# Shaping a nanobody against the sulfurtransferase TusA

Target, bacterial TusA: MSIDYTLDLRGESCPYPVIYTLETLRDMKKGELLQVIVDCPAAFRNVPEEVVKHGYTLAQEPVKKGQELFFYIIA

Starting nanobody: EVQLVESGGGLVQPGGSLTLSCAASGFSISNLVMAWYRQAPGKKRELVAGITGSHVTLYMDSVKGRFTISRDNAKNSVYLQMNSLRAEDTAVYYCATNLYSYSTSMINEEYYNLWGQGTLVTVSS

Folding the sequences together gives this model.
Amino acid sequence: MSIDYTLDLRGESCPYPVIYTLETLRDMKKGELLQVIVDCPAAFRNVPEEVVKHGYTLAQEPVKKGQELFFYIIA
Amino acid sequence: EVQLVESGGGLVQPGGSLTLSCAASGFSISNLVMAWYRQAPGKKRELVAGITGSHVTLYMDSVKGRFTISRDNAKNSVYLQMNSLRAEDTAVYYCATNLYSYSTSMINEEYYNLWGQGTLVTVSS
Repeated sequence: MSIDYTLDLRGESCPYPVIYTLETLRDMKKGELLQVIVDCPAAFRNVPEEVVKHGYTLAQEPVKKGQELFFYIIA
Repeated sequence: EVQLVESGGGLVQPGGSLTLSCAASGFSISNLVMAWYRQAPGKKRELVAGITGSHVTLYMDSVKGRFTISRDNAKNSVYLQMNSLRAEDTAVYYCATNLYSYSTSMINEEYYNLWGQGTLVTVSS
């Protein structure tokens, strides 16, 4: 699947990574792919938990690069 | 009188760089979502990048890693650094914001109610 948008949340802490991710997904077209970048440890768990709770699907396993985690979420 | 004025467009070779500027007057950008859109001939206007007041950024995939949006609230300005330019980047680039809405969406074009006049970027050898 090709990425449609990249949301860069590095430097953001709880609860803002979840808030921005859900707001972006809400306004995307169904089936589009959002890449989300976080570097706050709380967001590593909270972002995937909340997007799944709201009915979205992770397209692949998160990718860790150093202190950063990359999520791939289907709108 | 409120307005956004873009500058910095021009002719550049493939692989080159340009910095676009967007100066706001008549209002403060400090808490506003700011965005760059572009429109190529015969195509719909499309989001290039957006930035929130807290510096959260959103990029369309085709520009990710090549373009950087930034803001300088003290200068009341927003910038788009464009590197590794390609012929496909040729377009009129617009700066946009929403002065009075509660929406935080960066993606929905209808969210934006103030637009600049645009600056032309041509990428050609």

The site combines a target strand around Tyr5 to Asp8, its flanking loops, and a helix bearing Tyr20, Glu23, Thr24, Arg26 and Asp27. The binder's CDR2 pairs with the strand through backbone hydrogen bonds, while CDR3 meets the helix.

Numbering is sequential along each chain and follows no antibody scheme. Residues below are the binder's unless marked as the target's. All structures and binding effects are computed, and experiments might show otherwise.

## Round 1

Combining Ser54→Tyr, Thr57→Val and Tyr59→Leu likely makes a looser binder than the starting design, the first incumbent. Positions 57 and 59 keep their backbone bonds to target Asp8 and Thr6. Ser54's hydrogen bond to target Tyr20 gives way to a glancing contact, a possible cost that this round cannot isolate.

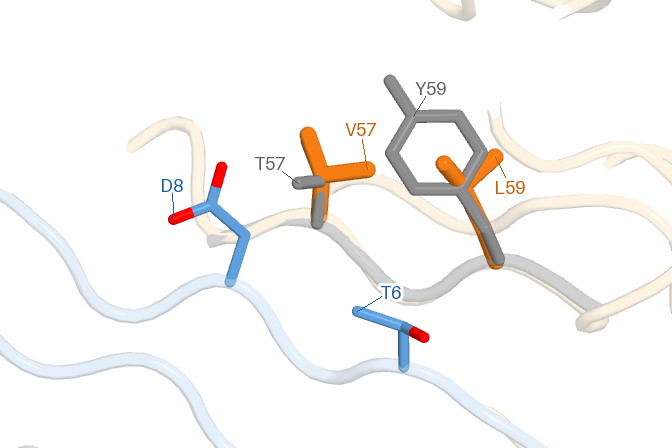
Thr57→Val and Tyr59→Leu beside target Thr6 and Asp8, with old side chains gray, new ones orange and target residues blue. Each close-up shows one of several predicted models, with close polar atoms joined by dashes; only those that persist from model to model count as bonds in the text.

## Round 2

The Leu58→Thr variant is predicted to bind far worse. Leu58 rests against target Tyr5 and Leu7, and with threonine the model finds no reliable placement for the binder. A shorter, more polar side chain probably covers this hydrophobic patch poorly.

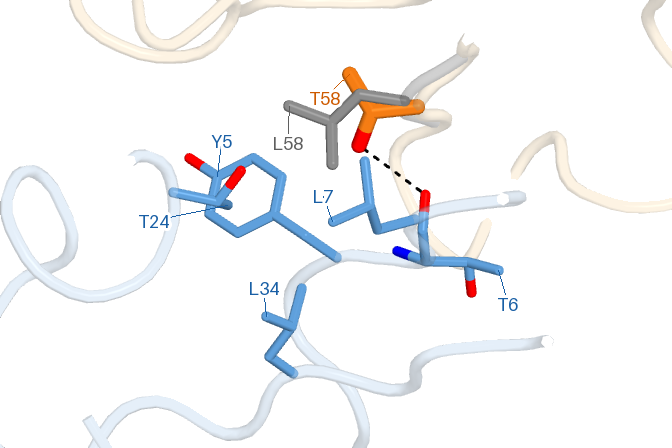
Leu58→Thr among target Tyr5, Leu7, Thr24 and Leu34.

## Round 3

The Asn113→Asp variant shows essentially unchanged predicted binding. Neither side chain holds a lasting contact from this CDR3 position, so the new charge has no evident partner. Thr52 gains contact with target Tyr20, but the incumbent stays.

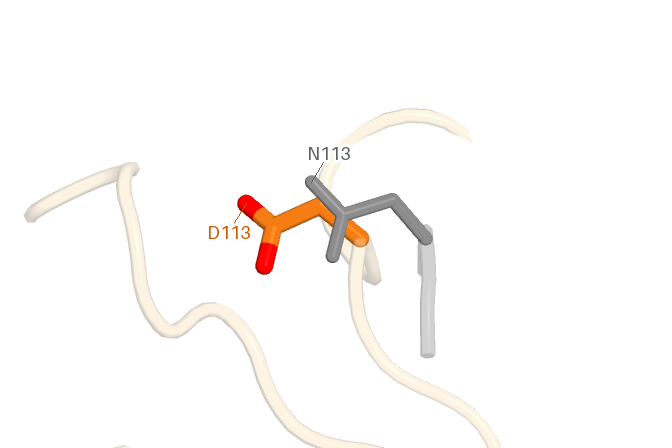
Asn113→Asp, with no target residue near enough to draw.

## Round 4

The model suggests that Thr57→Ser, Leu58→Gln and Thr104→Lys leave affinity far lower. The original residues engage target Asp8, the Tyr5–Leu7 patch and Glu23, respectively, whereas the variant cannot be placed with confidence. Polar glutamine on the hydrophobic patch is one plausible cause.

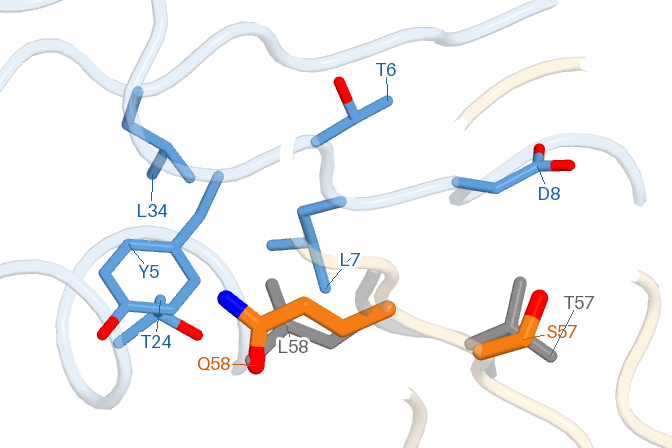
Leu58→Gln and Thr57→Ser, laid onto the incumbent's pose near target Tyr5, Leu7 and Asp8.

## Round 5

Thr57→Val alone likely makes the binder neither tighter nor looser, and it is not kept. The backbone bond to target Asp8 persists. Valine has threonine's shape without its hydroxyl, which therefore seems dispensable. The loss in round 1 probably involves the other two swaps.

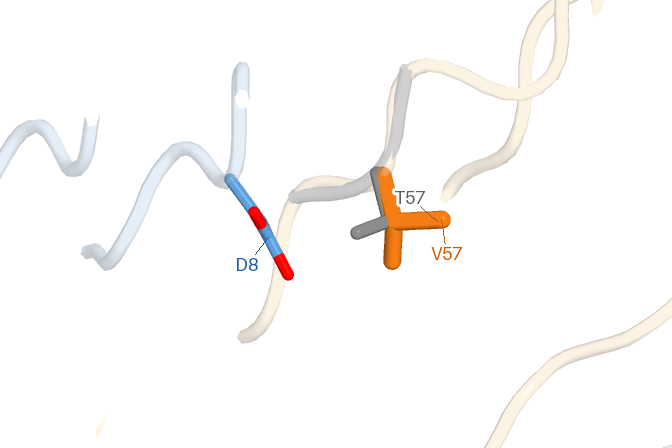
Thr57→Val beside target Asp8.

## Round 6

With Ser105→Gly, the nanobody is predicted to bind better and becomes the incumbent. Serine's hydrogen bond to target Asp27 disappears, but Tyr111 now lies against that aspartate and hydrogen-bonds to it. Glycine's small size and backbone freedom may let CDR3 settle more comfortably on the helix.

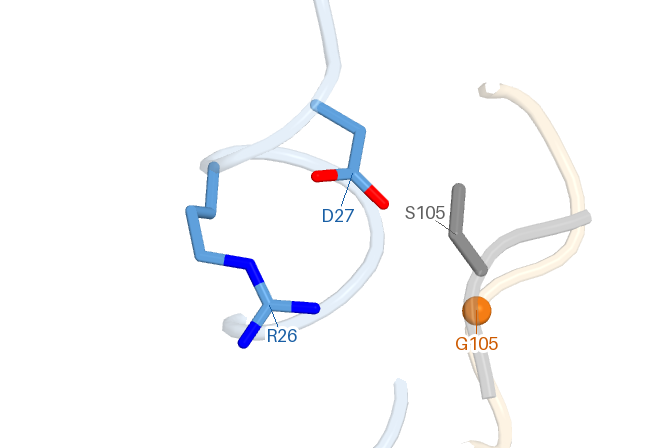
Ser105→Gly near target Arg26 and Asp27.

## Round 7

The variant with Thr57→Val, Leu58→Phe and Tyr59→Trp shows sharply reduced predicted binding. In the incumbent this stretch follows target Tyr5 to Asp8, but the variant yields no dependable complex. Since valine alone is tolerated, the larger aromatic rings may be crowding the paired strands.

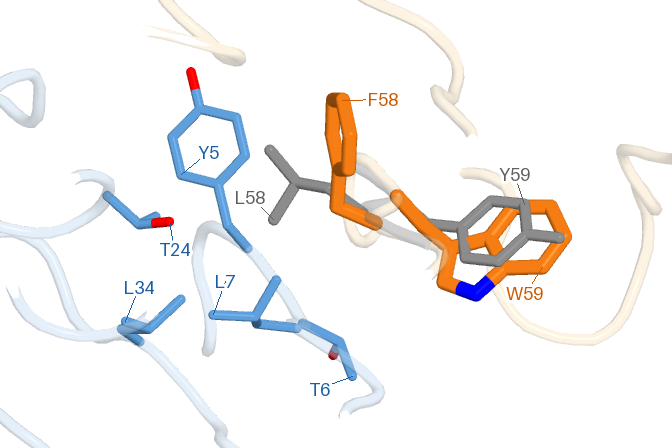
Leu58→Phe and Tyr59→Trp near target Tyr5, Thr6 and Leu7.

## Round 8

The model suggests that Ser54→Lys, Leu58→His and Tyr111→Asn leave affinity much lower. The incumbent's Ser54 hydrogen-bonds to target Glu12, Leu58 covers the hydrophobic patch, and Tyr111 bonds to target Arg26 and Asp27. The variant's placement is too uncertain to assign contacts. Losing Leu58 is again a suspect, though not isolated.

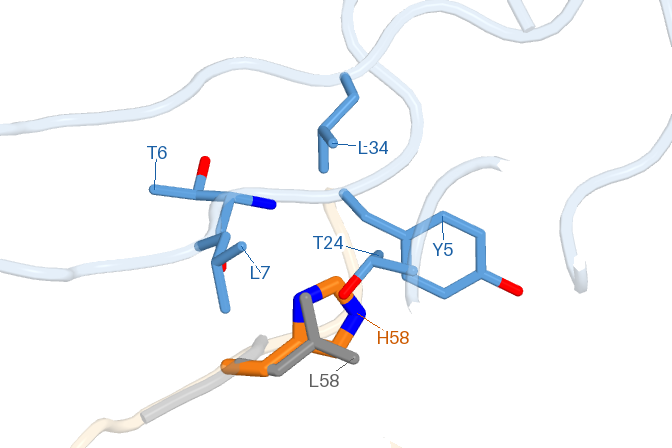
Leu58→His, laid onto the incumbent's pose near target Tyr5, Leu7 and Thr24.

## Round 9

Thr57→Asn likely makes a looser binder. The backbone bond to target Asp8 survives and Ile107 gains contact with target Met28, so contacts do not explain the decline. Threonine and valine branch at the β-carbon and favor extended strands, a shape that asparagine may support less well.

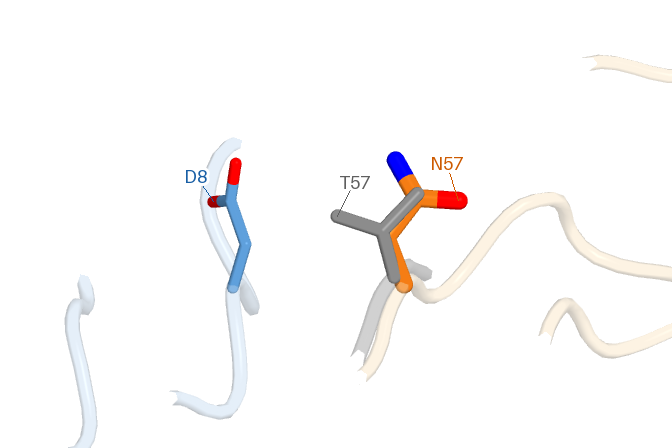
Thr57→Asn beside target Asp8.

## Round 10

With Thr52→Val, Thr104→His and Gly105→Arg, the nanobody is predicted to bind far better, and all three swaps carry forward. Val52 keeps threonine's contact with target Tyr20. Position 104 trades a hydrogen bond to target Glu23 for contact with that same ring. Arg105 forms a salt bridge with target Asp27, despite the nearby positive charge of target Arg26.

Elsewhere, Leu47 meets target Tyr5 and His55 bonds to the backbone of target Gly11, while Ser54 and Tyr111 release target Glu12 and Asp27. Better cover of the ring and the new charge pair may both help, but no swap can be credited alone.

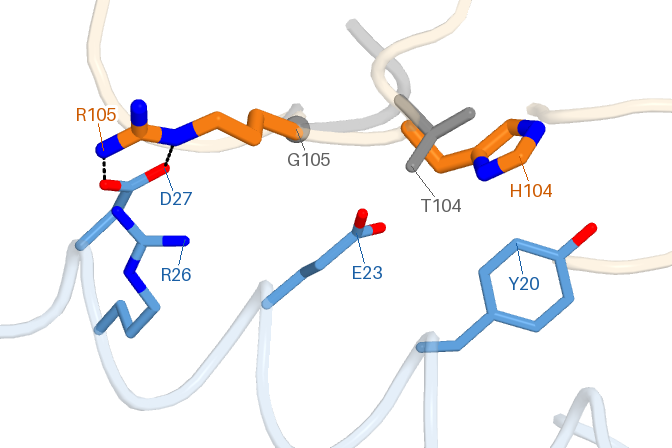
Thr104→His and Gly105→Arg facing target Tyr20, Glu23, Arg26 and Asp27.

## Round 11

The variant with Val52→Lys, Arg105→Gly and Asn108→Leu shows improved predicted binding and becomes the incumbent. Lys52 still lies against target Tyr20 and adds a salt bridge to target Glu23. A hydrocarbon stem with a charged tip plausibly suits a ring beside an acid.

Gly105 gives up the bridge to target Asp27 but removes the like charge near target Arg26. Leu108 touches target Asp27 as asparagine did, and Tyr111 regains its hold there, while Leu47 and His104 lose their packing. Each swap's share of the gain is unresolved.

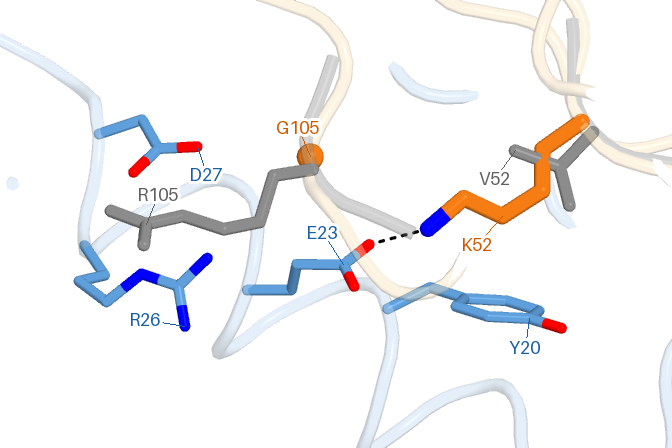
Arg105→Gly and Val52→Lys facing target Tyr20, Glu23, Arg26 and Asp27.

## Round 12

The model suggests that Lys52→Asp, Val56→His and His104→Arg leave affinity far lower. Asp52 only grazes target Tyr20 and loses the bridge to target Glu23, although Arg104 takes up both interactions. His56 keeps valine's contacts and adds a hydrogen bond to target Glu12. Leu58 and Met60 part from target Thr24 and Tyr5. Reversing the charge at 52 near an acidic surface may outweigh the new contacts.

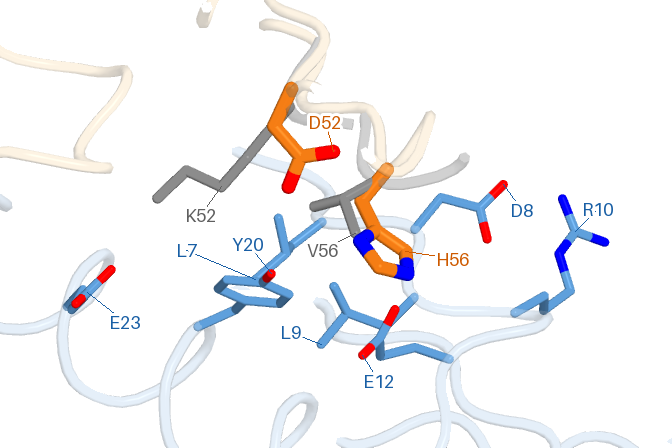
Val56→His and Lys52→Asp near target Leu9, Glu12, Tyr20 and Glu23.

## Round 13

Tyr111→Val likely leaves the binder neither tighter nor looser, so the incumbent stands. Valine gives up the hydrogen bonds to target Arg26 and Asp27, and Leu58 loses touch with target Thr24. These contacts apparently add little here, which cautions against crediting round 6 to Tyr111.

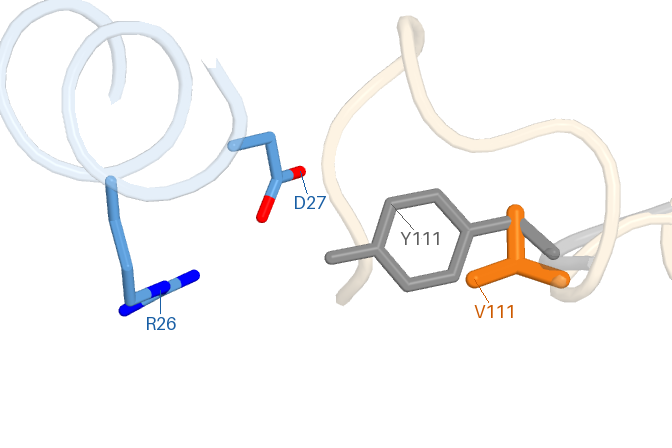
Tyr111→Val near target Arg26 and Asp27.

## Round 14

The Gly105→Asn variant is predicted to bind far worse. Like glycine, asparagine merely brushes target Asp27, yet Leu58, Met60 and Tyr111 lose interactions with target Thr24, Tyr5 and Asp27, respectively. A side chain here may strain the loop and shift the binder, a cost that arginine could have offset with its salt bridge.

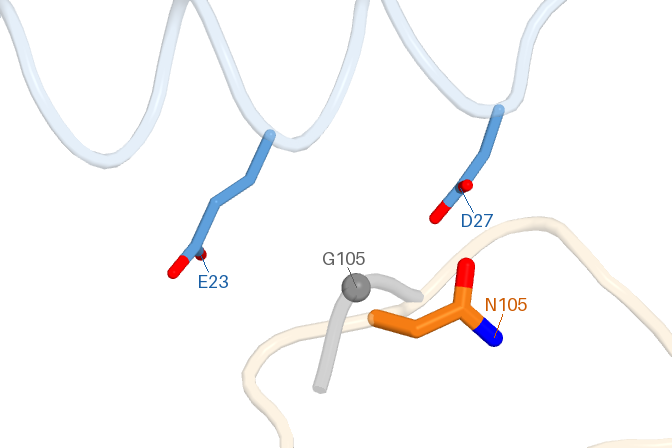
Gly105→Asn near target Glu23 and Asp27.

## Round 15

The variant with His55→Arg, Gly105→Val and Tyr111→Asn shows greatly reduced predicted binding. Where histidine made only faint contact, Arg55 bonds to the backbone of target Gly11 and forms a salt bridge with target Glu12. Val105 meets target Asp27, Asn111 disengages, and Ile107 replaces Leu58 against target Thr24. The contacts hardly explain so large a decline, though round 14 makes the loss of glycine a suspect.

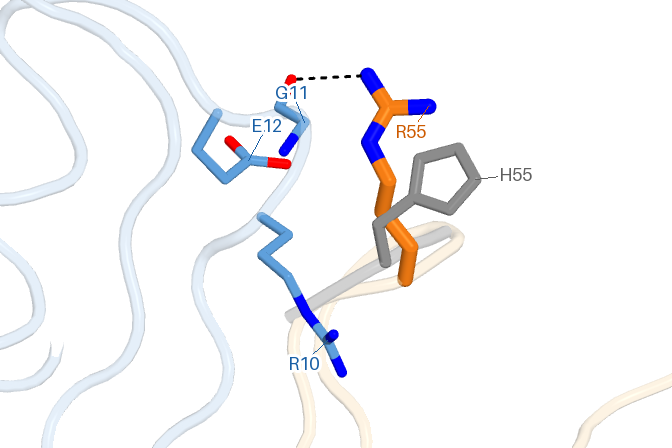
His55→Arg beside target Arg10, Gly11 and Glu12.

## Round 16

The model suggests that Val56→Leu, Thr57→Pro and Leu108→Ser leave affinity much lower. In the incumbent, Val56 nestles among target Leu9, Glu12 and Tyr20, Thr57 pairs with target Asp8, and Leu108 touches target Asp27. No trustworthy arrangement emerges for the variant. Proline lacks a backbone NH and may break the strand pairing, though the other swaps could contribute.

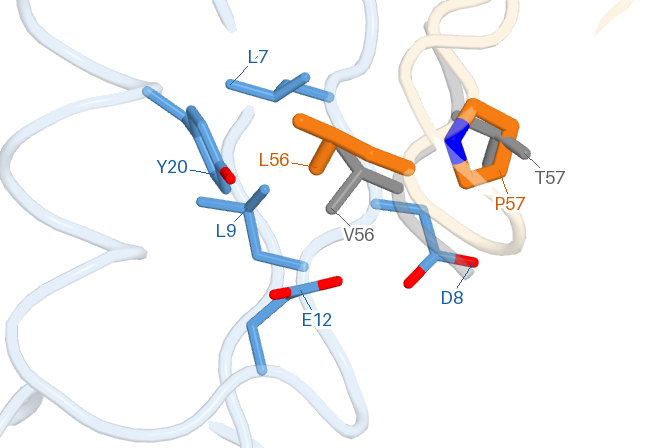
Val56→Leu and Thr57→Pro near target Asp8, Leu9, Glu12 and Tyr20.

## What TusA wants from a binder

The best design, from round 11: EVQLVESGGGLVQPGGSLTLSCAASGFSISNLVMAWYRQAPGKKRELVAGIKGSHVTLYMDSVKGRFTISRDNAKNSVYLQMNSLRAEDTAVYYCATNLYSYSHGMILEEYYNLWGQGTLVTVSS

It carries Thr52→Lys, Thr104→His, Ser105→Gly and Asn108→Leu, and is predicted to bind far better than the start, with a confidently modelled interface.

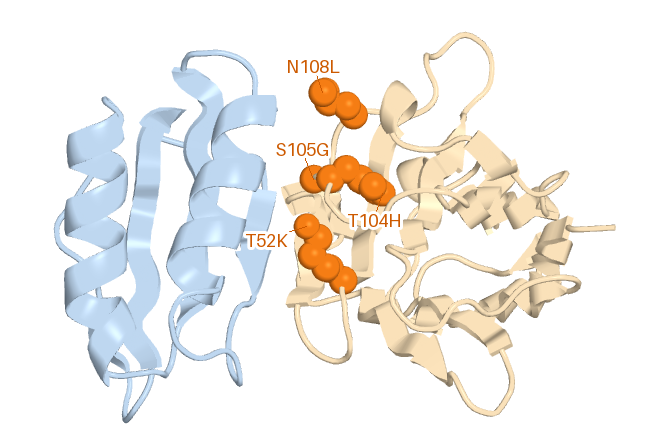
The final complex, with the target pale blue, the binder pale orange and side chains that differ from the start as orange spheres.

The predictions favor an intact backbone pairing of Thr57, Tyr59 and Asp61 with target Asp8, Thr6 and Asp4, supported by packing from Val56, Met60 and Lys64. Position 57 does best with a β-branched residue. Position 58 calls for leucine on the hydrophobic patch: every variant replacing it fares far worse, although only threonine is tested alone.

At the helix, the favored combination places lysine at 52 against target Tyr20 and Glu23, histidine at 104, glycine at 105, and nonpolar Ile107 and Leu108 near target Asp27. Positions 111 and 113 tolerate the single swaps tried.

The predictions disfavor asparagine at 57 or 105 and, less certainly, proline at 57 or an acid at 52. Added hydrogen bonds and salt bridges do not by themselves ensure better predicted binding.